The target is the bacterial toxin YoeB.

Target sequence: MRDVRFRPTGWEDYLYWQTTNKQLAKKINRLISEIQRDPFTGIGKPEPLKGDLSGYWSRRIDDEHRLVYRADDKQVVIIKARYHY

Starting nanobody, numbered sequentially along the chain: QVQLQESGGGLVQPGGSLRLSCAASGFVSPDAVNSWVRQAPGEGREWVSDIGSSGDLFYYADSVKGRFTIARDNVKNTLYLLMDSLKSDDTAVYYCAREDFGAGSAGGRIYWGQGTQVTVSS

Folding the sequences together gives this model.
Amino acid sequence: MRDVRFRPTGWEDYLYWQTTNKQLAKKINRLISEIQRDPFTGIGKPEPLKGDLSGYWSRRIDDEHRLVYRADDKQVVIIKARYHY
Amino acid sequence: QVQLQESGGGLVQPGGSLRLSCAASGFVSPDAVNSWVRQAPGEGREWVSDIGSSGDLFYYADSVKGRFTIARDNVKNTLYLLMDSLKSDDTAVYYCAREDFGAGSAGGRIYWGQGTQVTVSS
């Protein structure tokens, strides 16, 4: 199972949800857990990002917000968890 | 337009050392996170090390911890990876990358270099 790391921006977004919207916080926790097992398939419509964001992936939190991350065999790095990219 | 160019790769014997450099041209946010990423033949990408703009956010993969050192020279706008005690498993193309995600806003960019080959073989 992969380690989870947060960029400062991802950590700020994560904490934001923990205090402002418990339902979305729970969904983000589930998304991260799913990414740890299988970064590239699963819930939230995982999509590889293109162009200037190539190398990174996205999953849907809701209509407005995306979880942006990268992963290899050892880790998942959470970049953002708020707004679109 | 930001461009990243790696250099310093080459053929080296096990136990040897190399210093990789990544020169950036064009505007790069001072808050960008810098990474070294490697890819061996037939393998996925592995993030080797990260360093933040002030040198305070860093990461090393367990496979390189204690042997590799990431460094950043903000005056020269250059990223370094100092590699010691090289092993055959370190053979890969090494890329530098810079993450530039705007605070509190949509959008963001990742810049990738072209890669430099490191081959560790006796």
């Amino acid at each position: 199972m992969r380690d989870v790391r947060f960029r400062p921006t991802g950590w700020e977004d994560y904490l934001y949800w923990q205090t402002t919207n418990k339902q979305l916080a729970k969904k983000i926790n589930r998304l991260i857990s799913e990414i740890q097992r299988d970064p590239f398939t699963g819930i939230g419509k995982p999509e590889p990002l293109k162009g200037d964001l190539s190398g990174y992936w996205s999953r849907r939190i809701d209509d407005e917000h995306r979880l942006v991350y990268r992963a290899d065999d050892k880790q998942v790095v959470i970049i953002k968890a708020r707004y679109h990219y | 337009q930001v461009q990243l160019q790696e250099s310093g790769g080459g053929l080296v014997q096990p136990g040897g050392s190399l210093r990789l450099s990544c020169a950036a041209s064009g505007f790069v946010s001072p808050d960008a996170v810098n990474s070294w990423v490697r890819q061996a033949p037939g393998e996925g990408r592995e993030w080797v090390s990260d360093i933040g703009s002030s040198g305070d956010l860093f990461y090393y993969a367990d496979s390189v911890k204690g042997r590799f050192t990431i460094a950043r020279d903000n005056v020269k706008n250059t990223l370094y990876l100092l590699m010691d005690s090289l092993k055959s498993d370190d053979t890969a193309v090494y890329y530098c990358a810079r993450e530039d995600f705007g605070a509190g806003s949509a959008g963001g960019r990742i810049y990738w270099g072209q890669g430099t080959q490191v081959t560790v073989s006796s």

All structures and changes in binding described here are computed predictions, not measurements.

## Round 1: Phe101→Ile

Phe101, in the binder's CDR3, rests against target Leu53, Ile79 and Lys80. As a result of Phe101→Ile, predicted affinity is lost, and the starting design remains the running best. The variant has no reliable pose; a shorter, branched side chain probably cannot cover the same surface as the ring.

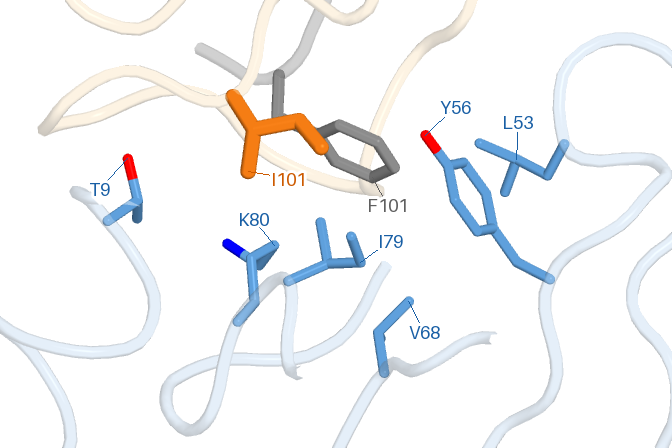
Phe101→Ile, with the old side chain in gray, the new one in orange and target residues, including Leu53, Ile79 and Lys80, in blue. Dashes in these pictures mark polar contacts in a single prediction; the text counts only contacts that most of the models share.

## Round 2: Ser35→Gly and Ile110→His

CDR1 Ser35 only grazes target Arg7 and Arg70. CDR3 Ile110 contacts target Leu53 and Tyr56 and shares a backbone hydrogen bond with target Asp52. The pair of substitutions compromises predicted affinity and is dropped. No dependable pose emerges. Polar histidine may suit the hydrophobic patch poorly, but either change could be responsible.

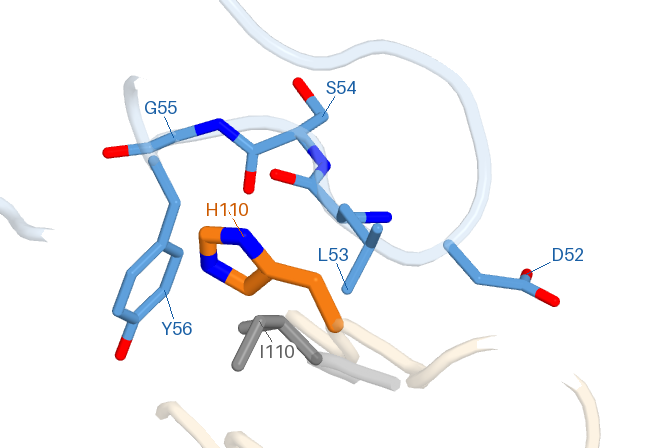
Ile110→His, overlaid on the earlier pose beside target Asp52, Leu53 and Tyr56.

## Round 3: Asp50→Gly

CDR2 Asp50 forms salt bridges with target Arg7 and Arg70. Built from the running best, the Asp50→Gly variant is the weaker predicted binder and is set aside. Its placement is uncertain, but glycine has no charge to offer the arginines, a likely reason for the loss.

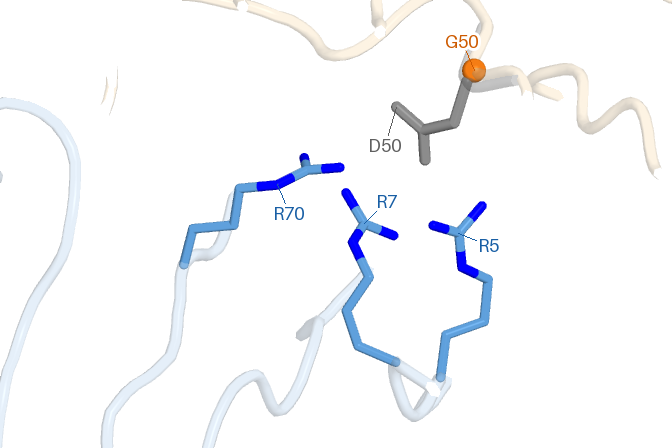
Asp50→Gly, overlaid on the earlier pose beside target Arg5, Arg7 and Arg70.

## Round 4: Ser105→Asp

CDR3 Ser105 hydrogen-bonds through its backbone to target Lys80. With Ser105→Asp, computed affinity falls, so serine stays. The variant cannot be placed reliably. A backbone bond does not explain a side-chain preference, though negative charge may be unwelcome near the target's acidic Glu12 and Asp13.

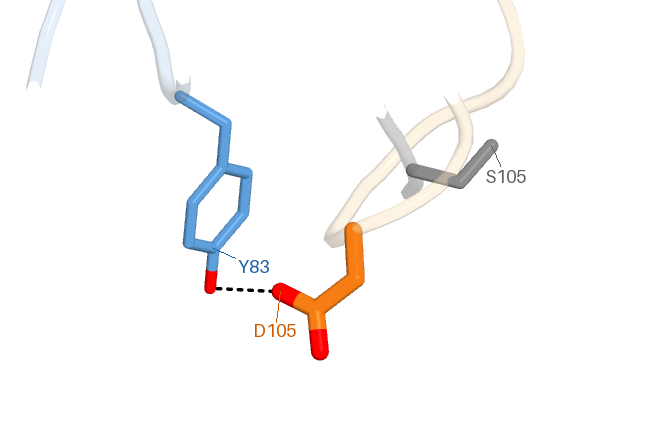
Ser105→Asp, shown with target Tyr83.

## Round 5: Ile110→Val

Binder Ile110 lies against target Leu53 and Tyr56, with its backbone bonded to that of target Asp52. Ile110→Val boosts predicted affinity and joins the running best.

Val110 keeps only the Tyr56 contact, but others appear. Binder Trp47 meets target Gly55, binder Asp62 forms a salt bridge with target Lys74, and binder Trp112 hydrogen-bonds to the backbone of target Asp52. The smaller hydrophobic side chain may let the neighboring framework settle closer.

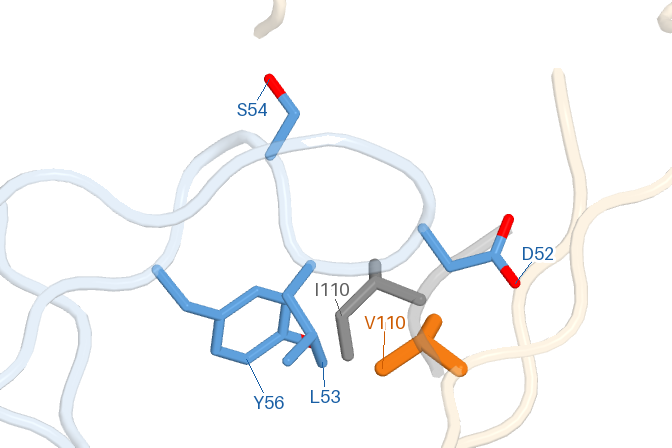
Ile110→Val, shown with target Asp52, Leu53, Ser54 and Tyr56.

## Round 6: Phe101→Ile

Phe101→Ile is tried with Val110 in place, again replacing the binder's ring on target Leu53, Ile79 and Lys80. The variant is predicted to bind far more weakly than the running best and is discarded. It has no trustworthy pose. The repeat suggests that this site needs size or flatness as well as hydrophobicity.

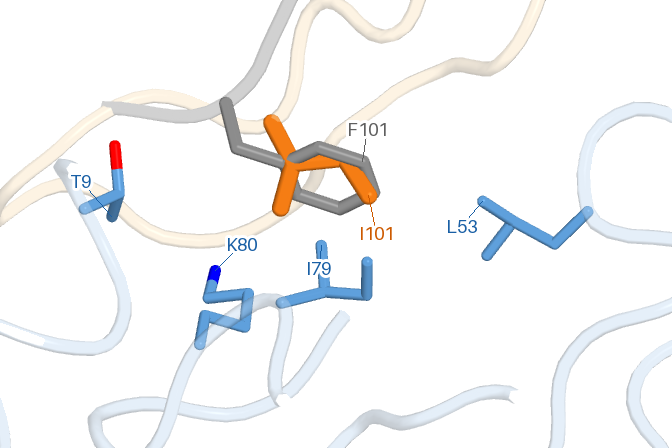
Phe101→Ile, shown with target Thr9, Leu53, Ile79 and Lys80.

## Round 7: Asp50→Trp

Asp50→Trp puts a large aromatic group where the binder pairs with target Arg7 and Arg70. Much predicted affinity is lost as a result, and aspartate stays. No clear pose is found. Tryptophan can stack on arginine, but here that probably cannot replace the salt bridges, and its bulk may add crowding.

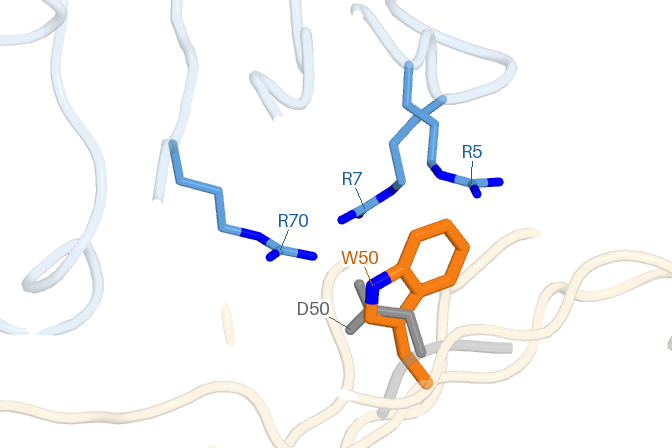
Asp50→Trp, shown with target Arg5, Arg7 and Arg70.

## Round 8: Gly107→Glu

CDR3 Gly107 makes a backbone-to-backbone hydrogen bond with target His84. Gly107→Glu compromises modelled affinity and is not kept. Glu107 holds no lasting contact, although binder Glu99 gains a salt bridge to target Arg70. Having no side chain may be what lets glycine bring the loop close enough to bond with His84.

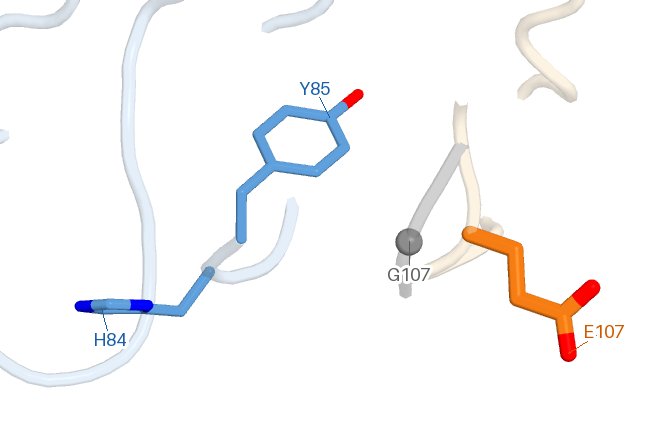
Gly107→Glu, shown with target His84 and Tyr85.

## Round 9: Gly104→Tyr

The backbone of CDR3 Gly104 hydrogen-bonds to target Asp13. The Gly104→Tyr variant is expected to be a weaker binder than the running best, which stands. Its contacts are uncertain, but the loop may need a backbone shape that glycine adopts more easily.

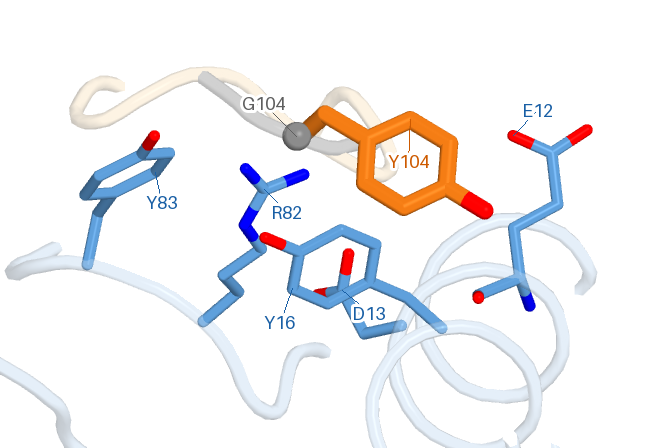
Gly104→Tyr, overlaid on the earlier pose beside target Glu12, Asp13 and Tyr83.

## Round 10: Val33→Trp and Tyr59→Lys

CDR1 Val33 touches target Arg7, while CDR2 Tyr59 lies against target Arg5 and Gln75 and hydrogen-bonds to target Asp72. With both substitutions, predicted affinity drops sharply, and neither is kept. There is no reliable pose. Tryptophan could crowd Arg7 and lysine could repel Arg5, but their effects cannot be separated.

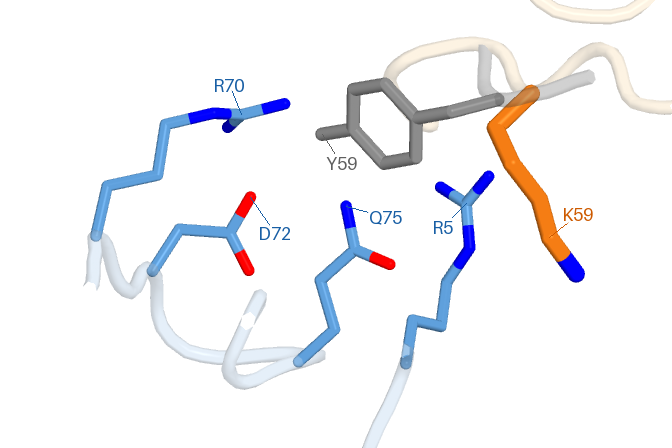
Tyr59→Lys, overlaid on the earlier pose beside target Arg5, Asp72 and Gln75.

## Round 11: Phe101→Ile and Gly107→Glu

Binder Phe101 covers target Leu53, Ile79 and Lys80, and binder Gly107 bonds to the backbone of target His84. Combining the substitutions severely compromises computed affinity, leaving the running best unchanged. The pose is unresolved. Each change is unfavorable alone, and nothing suggests that one compensates for the other.

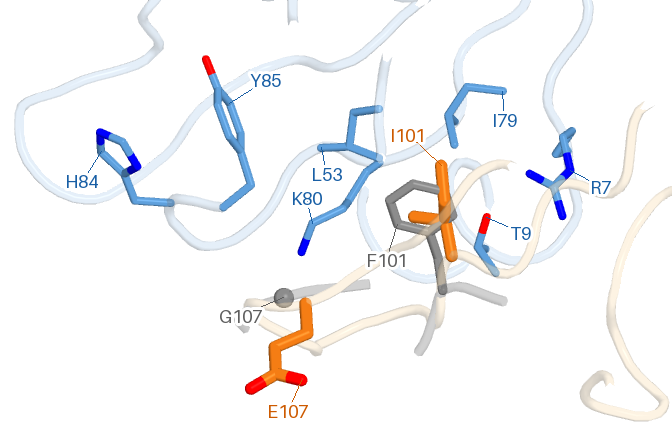
Phe101→Ile and Gly107→Glu, shown with target Leu53, Ile79, Lys80 and His84.

## Round 12: Asp50→Gln

Asp50→Gln swaps the binder's acidic partner for target Arg7 and Arg70 for a longer, neutral amide. This variant is by far the weaker predicted binder and is dropped. It yields no dependable pose, and hydrogen bonding alone appears to be a poor replacement for charge.

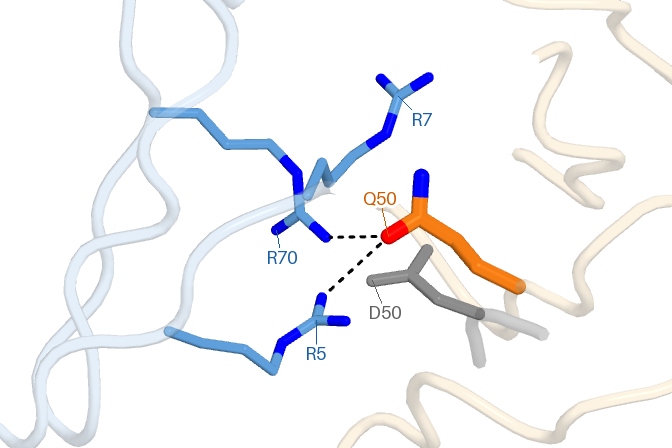
Asp50→Gln, shown with target Arg5, Arg7 and Arg70.

## Round 13: Asp50→Ile

Asp50→Ile places a branched hydrocarbon at the binder position that bridges target Arg7 and Arg70. The result is a large loss of predicted affinity, so aspartate remains. The variant's placement is unclear; isoleucine would presumably shield the arginines from water without balancing their charge.

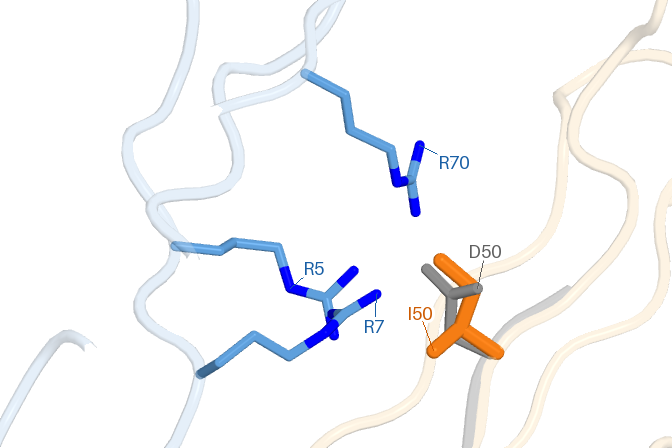
Asp50→Ile, overlaid on the earlier pose beside target Arg5, Arg7 and Arg70.

## Round 14: Asp50→Ser and Gly102→Asn

Binder Asp50 pairs with target Arg7 and Arg70, whereas CDR3 Gly102 just brushes target Thr9 and Lys80. The two substitutions greatly reduce modelled affinity and are discarded. No settled pose is available. Losing the salt bridges would plausibly be enough, so the effect of Asn102 remains unknown.

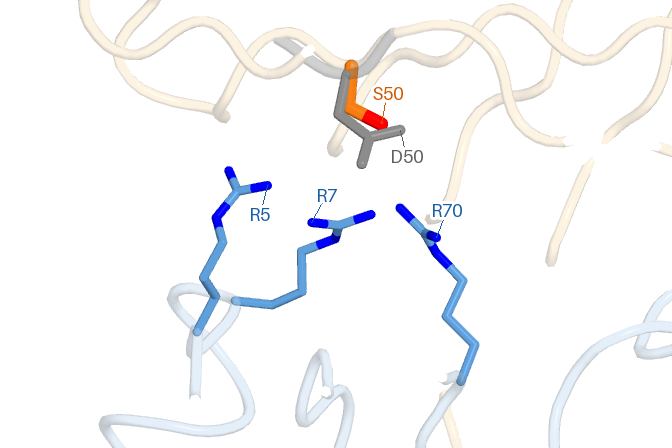
Asp50→Ser, overlaid on the earlier pose beside target Arg5, Arg7 and Arg70.

## Round 15: Ser105→Arg

Binder Ser105 reaches target Lys80 through a backbone hydrogen bond. The Ser105→Arg variant, built from the running best, is the stronger predicted binder and takes its place.

Arg105 keeps the backbone bond, and binder Phe101 gains contact with target Val68. The arginine has no salt bridge in this model, so its contacts do not explain the gain. Longer-range attraction to target Glu12 and Asp13 would fit both this result and the loss with aspartate.

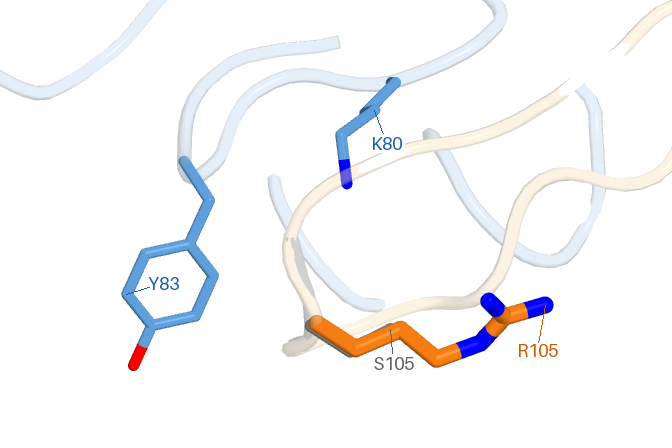
Ser105→Arg, shown with target Lys80 and Tyr83.

## Round 16: Asp50→Asn and Glu99→Gln

Two binder acids become amides of similar size. Asp50 pairs with target Arg7 and Arg70. CDR3 Glu99 also pairs with Arg7, hydrogen-bonds to target Tyr56, and lies against that ring and target Ile79. As a result of the substitutions, predicted affinity falls steeply, and both acids stay.

The variant adopts a different pose, with Asn50 bonding to the backbone of target Asp52 and Ser54, and Gln99 only skimming target Asp52 and Leu53. Since shape is nearly preserved, negative charge at one or both positions probably orients the binder.

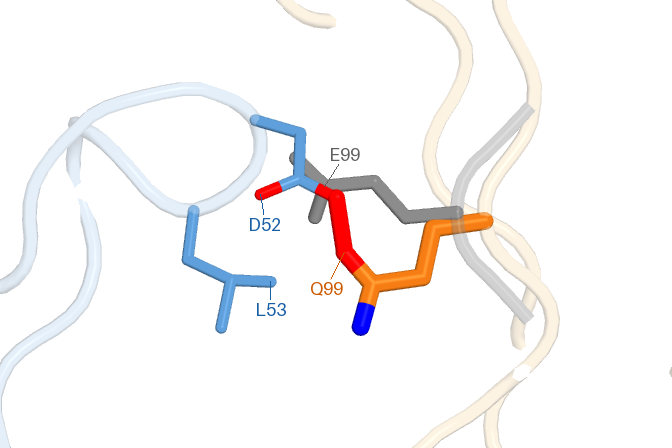
Glu99→Gln beside target Asp52 and Leu53, with the old binder overlaid on the new pose.

## Round 17: Ala106→Lys and Gly108→Leu

Both CDR3 residues make only glancing contact, Ala106 with target Lys80, Tyr83 and His84, and Gly108 with target Leu53. Together the substitutions boost predicted affinity, and both are carried forward.

Lys106 lies against target Tyr83, and Leu108 against target Leu53 and Ile79. Binder Arg105 gains a salt bridge to target Glu12. Binder Phe101 trades target Leu53 and Val68 for Thr9, and binder Trp47 leaves target Gly55. The longer side chains probably fill unused surface, though neither can be credited alone.

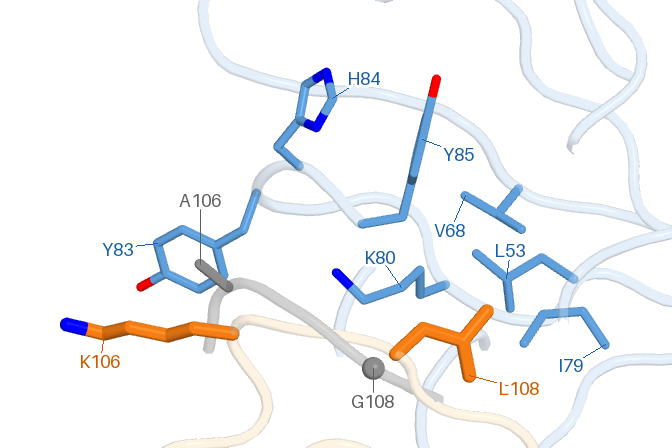
Gly108→Leu and Ala106→Lys, shown with target Leu53, Ile79, Tyr83 and Tyr85.

## Round 18: Asp100→Ile

CDR3 Asp100 has no persistent contact with the target. The Asp100→Ile variant is computed to be the stronger binder and becomes the running best.

Ile100 has no steady partner either. Binder Trp47 regains target Gly55, binder Phe58 meets target Arg7, and binder Tyr59 hydrogen-bonds to target Asp72 instead of Gln75. Target Arg5 loses its contacts with binder Asp50 and Tyr59. The benefit is presumably indirect, perhaps through the shape of CDR3.

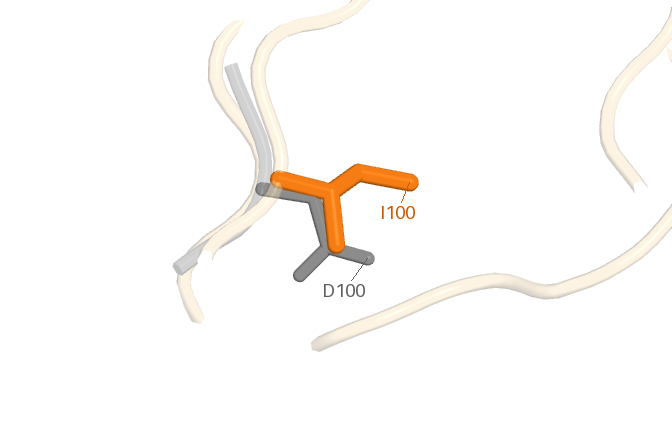
Asp100→Ile, with no target residue near enough to draw.

## Round 19: Gly104→Pro

Binder Gly104 now only brushes target Tyr83. As a result of Gly104→Pro, predicted affinity is lost, and glycine stays.

Pro104 makes no stable contact. Binder Arg105 gives up its packing and hydrogen bond with target Thr9 and meets target Tyr83, while binder Phe58 leaves target Arg7. Binder Asp50 and Glu99 gain packing on target Arg7 and Tyr56, respectively. As with tyrosine, losing glycine's backbone freedom may distort the loop.

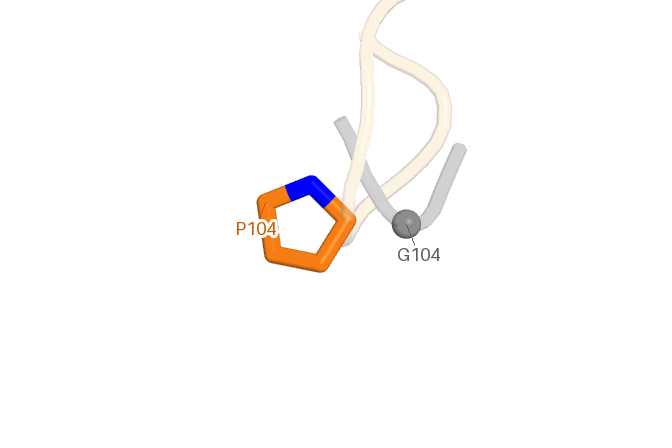
Gly104→Pro, with no target residue near enough to draw.

## The resulting design

The overall best is the round 18 design, carrying Asp100→Ile, Ser105→Arg, Ala106→Lys, Gly108→Leu and Ile110→Val. It is predicted to bind far better than the starting nanobody, and its interface is modelled with confidence.

Final sequence: QVQLQESGGGLVQPGGSLRLSCAASGFVSPDAVNSWVRQAPGEGREWVSDIGSSGDLFYYADSVKGRFTIARDNVKNTLYLLMDSLKSDDTAVYYCAREIFGAGRKGLRVYWGQGTQVTVSS

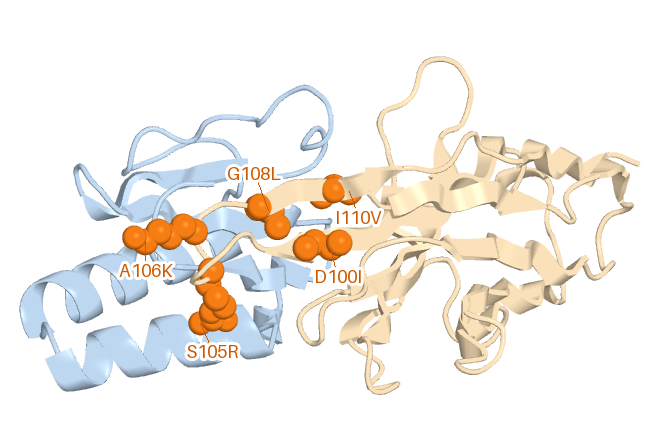
The whole final complex, with the target in pale blue, the binder in pale orange and the side chains changed from the start as orange spheres.

## What YoeB wants from a binder

The predictions favor acids facing the target's arginines. Binder Asp50 bridges target Arg7 and Arg70, and binder Glu99 engages target Arg7 and Tyr56. Around them, binder Val33, Trp47, Phe58 and Tyr59 supply packing.

In CDR3, they favor an aromatic ring at 101 against target Ile79 and Lys80, and a compact valine at 110 against target Leu53 and Tyr56. Arginine suits binder position 105, where it ends up paired with target Glu12 and Asp13. Binder Lys106 and Leu108 are favored as a pair, covering target Tyr83, Leu53 and Tyr85, while binder Ile100 seems to help indirectly.

The binder changes to avoid, by these predictions, are removing the charge at 50, trading the ring at 101 for isoleucine, placing an acid at 105, and replacing the glycines at 104 and 107 with bulky or rigid residues. Ser35→Gly with Ile110→His, and Val33→Trp with Tyr59→Lys, are also disfavored, though tested only as pairs.